Q: The target is a UspA domain-containing protein from an unclassified Methanothrix, with this sequence: MLDKIMIATDGSEASRHAANLGISLAEHSGGRIIAVYVVDMQRIGHLPGYATLHGLKESLLNAMLKEGEEAVSYIEEKSKDGGISCDMVILKGDPSDELLRYSKELGMGILVIGSIGRTAISKFLLGSVAEKVVRHSEVPVMVVPFNSE

The starting nanobody, numbered sequentially along its chain, is: EVQLLESGGGLVQPGGSLRLSCAASGRSSSTYTMGWFRQAPGKGREFVATILRIDGSTYYGDSVKGRFTISRDNSKNTAYLQMNSLRAEDTAVYYCAANRFEIPDPGDPNLYAYWGQGTQVTVSS

Here is the predicted structure of the unmutated complex.
Amino acid sequence: MLDKIMIATDGSEASRHAANLGISLAEHSGGRIIAVYVVDMQRIGHLPGYATLHGLKESLLNAMLKEGEEAVSYIEEKSKDGGISCDMVILKGDPSDELLRYSKELGMGILVIGSIGRTAISKFLLGSVAEKVVRHSEVPVMVVPFNSE
Amino acid sequence: EVQLLESGGGLVQPGGSLRLSCAASGRSSSTYTMGWFRQAPGKGREFVATILRIDGSTYYGDSVKGRFTISRDNSKNTAYLQMNSLRAEDTAVYYCAANRFEIPDPGDPNLYAYWGQGTQVTVSS
């Protein structure tokens, strides 16, 4: 059932590569896309207390919202080029938990993610978000590898 | 980058009406999720209304339901807030907020990427 395709992005080059393949999948299936970025609340939760007092938390949140907007807009623009409908969604929380919850809630046919993300801890290992999603997903998952030549 | 410009604020008597406008400008060419928040002196920002980008669904804060109506003109990238039956407690600076994406809680000001500078609404005898 590939009528609804969720593409997760964190704005990284790896996630854009995964998104392009997800869009190609939608072109072949005639499905539509939901592009999702998750504002990772752990990135905000590590701020020093005095930074919260001086509005740094709000500034970081705003920067992440703009990063997310850019990330999902990339997918929307590429989808339009292919004649594919795309909804843009930003969630906040733990990226893997939010992707698992949201994909199930909407009854997605498939969730597309990159094998590595923003942290790029190792291009030879599955990233923590992708690992948790693959392990616990109740919908099909397409993991797209990324090799930086 | 999106710039938001509010207009239509002013002084009005209780029971009166005002219509606020929020025009989006810049390099944007898309439909926006657009909302209004307000802030009275010494208080935090209060959710007033939002109209969703995707389907035009509207949401209202409890204190304004039935009195305020949000609408949008996509050809002008402009949102409107019609405020009827105004009360003294509606006195505040009204801020427009916007996104090009959907969010799980349209009443959460922390989920809006773009903000206007505000327009003053004063309700007094």

A: All structures and binding effects here are computed rather than measured, and the predictions may be mistaken.

Q: The first trial is N110D, in the binder's CDR3. What happens?

A: The modelled interface improves. N110 rests against the target's L61, and aspartate keeps that contact while adding a salt bridge to the target's K92. Placing a negative charge beside that lysine probably accounts for the gain. This design becomes the parent, the best so far and the base for the next substitution.

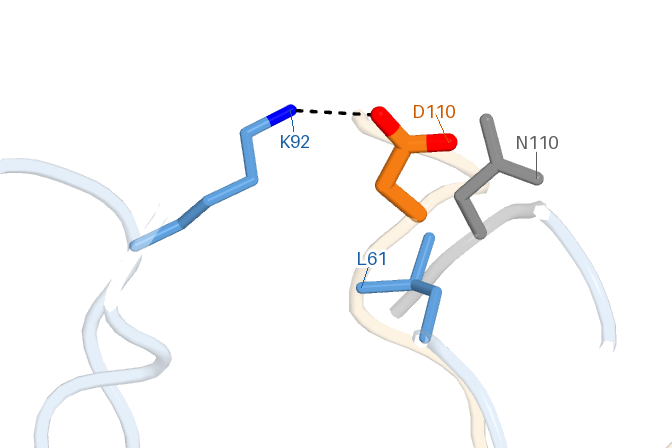
N110D, with the old side chain in gray, the new one in orange and the target's L61 and K92 in blue. Throughout, dashed lines are the polar contacts of just the one model drawn; the discussion ignores those that don't recur across predictions.

Q: What does I54P do in CDR2?

A: The predicted effect is neutral, so the parent stays. Isoleucine lies against the target's D87, which proline only grazes. The binder's R53 also loses its salt bridge to the target's E76, and the binder's E102 ends up near the like-charged D87. The tolerance suggests that these CDR2 contacts contribute little.

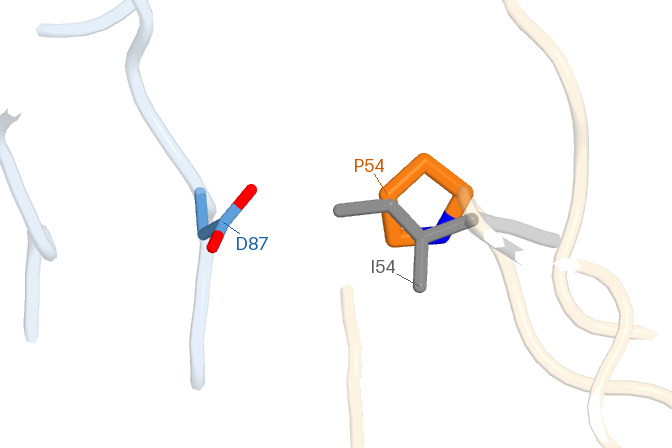
I54P beside the target's D87.

Q: How does E102L, in CDR3, fare?

A: It is much less likely to bind, by the model, and is dropped. Both residues form backbone hydrogen bonds with M88 and I90 on a target strand. Leucine adds packing against the target's V89, while the binder's Y114 loses contact with the target's K66. These small shifts do not explain so large a loss.

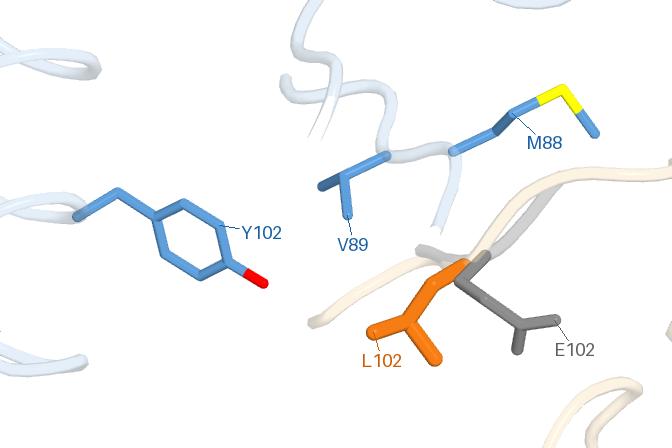
E102L with the target's M88, V89 and Y102.

Q: And Y112F, in the same loop?

A: The modelled interface is about as good as before, and tyrosine stays. Either ring only brushes the target's L65, so the hydroxyl seems to have little role in the interface.

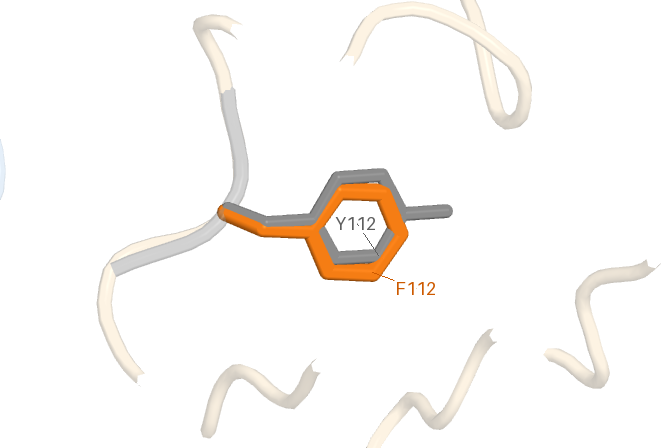
Y112F, with no target residue near enough to draw.

Q: What comes of combining E102D and L111F in CDR3?

A: The predicted effect is negative, and neither is kept. The shorter aspartate preserves the backbone bonds to the target's M88 and I90. Phenylalanine touches the target's L91 as well as K92, which leucine already reaches, and the binder's R100 gains a backbone hydrogen bond to the target's E69. The contacts reveal no cause, and either substitution could be responsible.

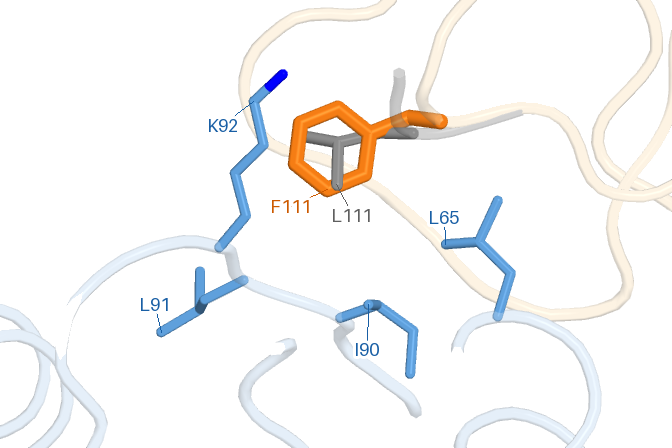
L111F among the target's L65, I90, L91 and K92.

Q: What about I54R in CDR2?

A: By the model, it is no more or less likely to bind. Arginine replaces isoleucine's packing on the target's D87 with a salt bridge, but the charge match brings no evident benefit. With proline also tolerated, this position looks permissive. The parent keeps isoleucine.

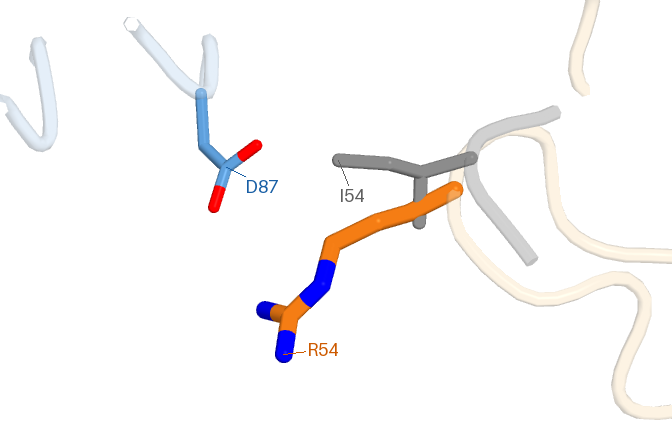
I54R next to the target's D87.

Q: How does the design respond to D108S in CDR3?

A: The modelled interface deteriorates. D108 makes a salt bridge with the target's K92, whereas the short, uncharged serine hardly reaches it. Losing that pairing is the likely cost, even with the binder's D110 still present, so D108 stays.

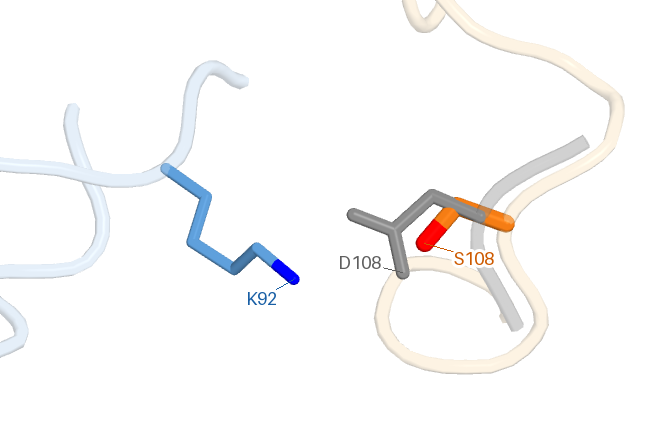
D108S near the target's K92.

Q: What follows from P104E, also in CDR3?

A: The design is more likely to bind, by the model. Proline packs against the target's V89, L91 and Y102. Glutamate gives up V89, keeps the other two and forms a salt bridge with R101 on a target helix. That attraction appears to outweigh having the target's acidic E98 and E105 nearby. P104E joins the parent.

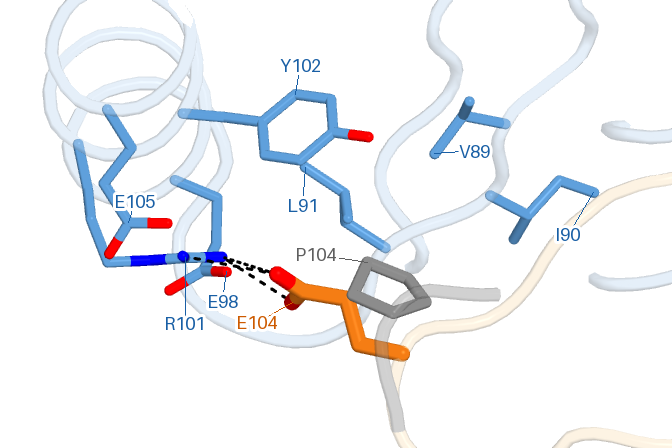
P104E with the target's V89, I90, L91, E98, R101, Y102 and E105.

Q: What is the effect of F101L in the binder's CDR3?

A: It is predicted to be neutral, so phenylalanine remains. The ring sits between helix and strand, against the target's E69, M88 and I90. Leucine keeps all three and adds V72. Elsewhere, the binder's L111 gains contact with the target's I90, and its A113 loses a backbone hydrogen bond to the target's N62. The site seems to accept a large hydrophobic side chain, aromatic or not.

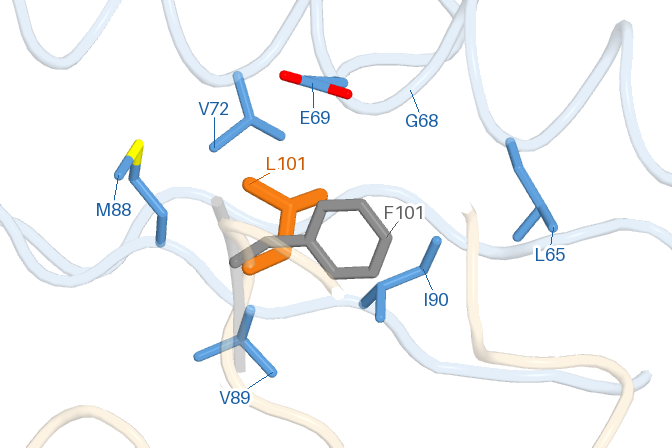
F101L surrounded by target residues including E69, V72, M88 and I90.

Q: What happens with E104I in that loop?

A: The predicted effect is negative, and glutamate stays. Isoleucine still packs on the target's L91 and Y102 and removes the like-charge pairings with E98 and E105, but it cannot form the salt bridge to the target's R101. Proline and isoleucine both trail glutamate, which points to that bridge as the advantage.

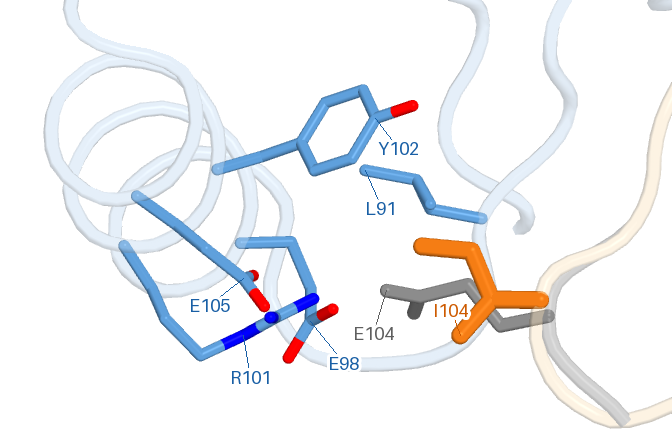
E104I with the target's L91, E98, R101, Y102 and E105.

Q: And L111M on its own, in CDR3?

A: The modelled interface improves, and methionine is carried forward. Leucine packs only against the target's K92, while methionine also reaches L65, I90 and L91. Its long, flexible side chain plausibly fits this hydrophobic patch better. Phenylalanine reached L91 too, but it came paired with E102D, so its own effect is unknown.

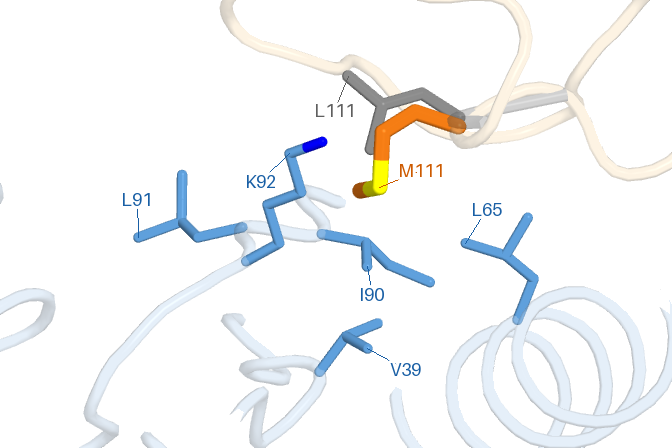
L111M with the target's V39, L65, I90, L91 and K92.

Q: What does S30D do in CDR1?

A: The modelled interface is essentially unchanged in quality, and the parent stands. Neither serine nor aspartate makes a lasting contact with the target. The binder's R100 gains a salt bridge to the target's E69, with no apparent benefit.

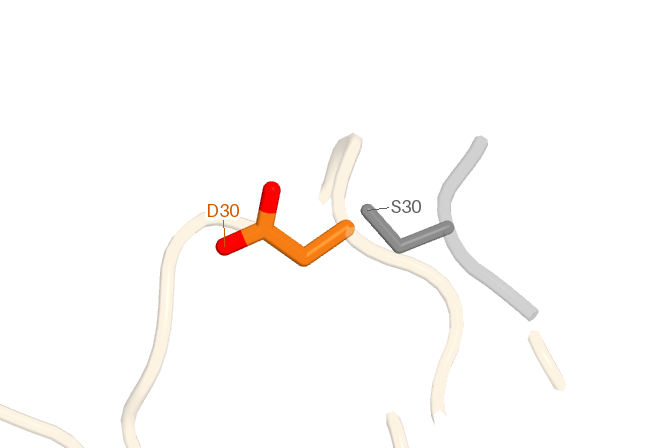
S30D, with no target residue within drawing range.

Q: How do Y32K in CDR1 and A113L in CDR3 fare together?

A: The predicted effect is neutral, and neither is adopted. Tyrosine has no stable target contact, and lysine only skims the target's M88. At 113, alanine's backbone hydrogen bond to the target's N62 gives way to leucine packing on L65, K66 and E69. The bridge from the binder's R100 to E69 appears again, but its M111 loses the target's L91 and its Y114 loses K66. Gains and losses may cancel, though the two substitutions cannot be judged separately.

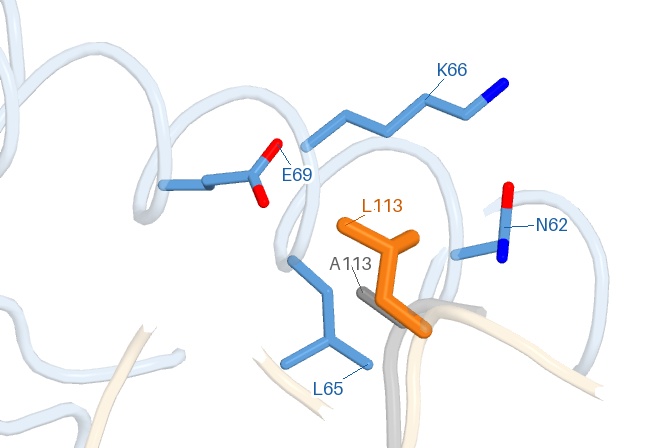
A113L against the target's N62, L65, K66 and E69.

Q: What about T33I in CDR1 with S57T in CDR2?

A: The pair makes the design more likely to bind, by the model, and both enter the parent. Neither position touches the target consistently, before or after. The binder's R100 gains the salt bridge to the target's E69, and its E102 now packs on the target's V89 and lies near the like-charged D87. That bridge also appears in neutral trials, so the contacts do not settle the cause. An indirect effect on loop shape is possible, and neither substitution can be credited alone.

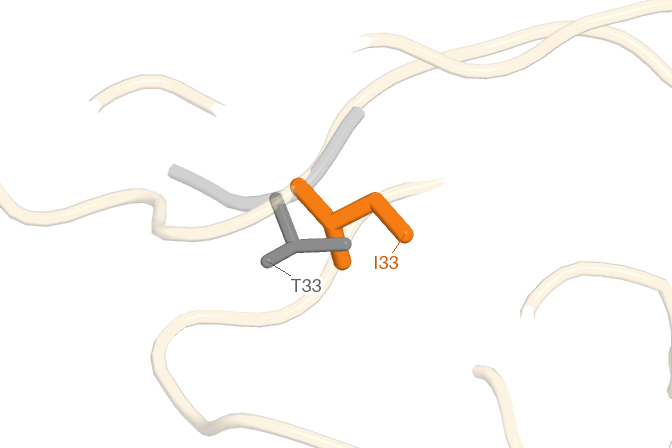
T33I, with no target residue close enough to show.

Q: What does E102L do in the CDR3 of this parent?

A: The modelled interface deteriorates sharply, and the binder adopts a different pose. Leucine keeps the backbone bonds to the target's M88 and I90 but loses glutamate's packing on V89. Removing the like charge beside the target's D87 does not rescue it. Leucine did contact V89 in the earlier trial and also fared far worse, so that packing cannot be the whole explanation. Glutamate stays.

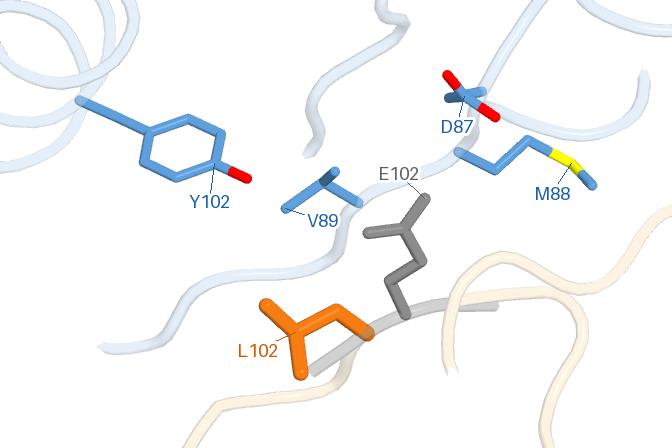
E102L with the target's D87, M88, V89 and Y102.

Q: Which design is best overall?

A: The one carrying T33I, S57T, P104E, N110D and L111M. By the model, it is far more likely to bind than the start, and its interface is predicted with confidence. Its sequence is: EVQLLESGGGLVQPGGSLRLSCAASGRSSSTYIMGWFRQAPGKGREFVATILRIDGTTYYGDSVKGRFTISRDNSKNTAYLQMNSLRAEDTAVYYCAANRFEIEDPGDPDMYAYWGQGTQVTVSS

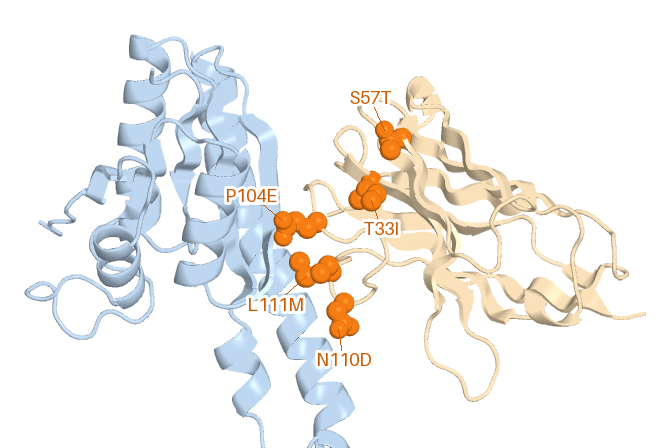
The final complex, with the target in pale blue, the binder in pale orange and the side chains that differ from the start as orange spheres.

Q: What does this target want from a binder?

A: The predictions favor a CDR3 that pairs with the target strand at M88 and I90 and covers the neighboring helix. Glutamate is preferred at binder position 102, which makes that pairing, although the reason is unclear.

They also favor acidic side chains near the target's basic ones: the binder's E104 for the target's R101, and D108 for K92. Aspartate is preferred at 110 too, though in the final model it touches only the target's L61. Hydrophobic side chains suit the patch around the target's L65, M88 and I90, with phenylalanine or leucine at binder position 101 and methionine at 111. Along the helix, the binder's R100, A113 and Y114 supply polar contacts to the target's N62, E69 and S73. I33 and T57 are favored as a pair, while binder positions 30, 54 and 112 tolerate the changes tried.

The predictions argue against removing the charge at binder positions 104 or 108 and, most strongly, against leucine at 102.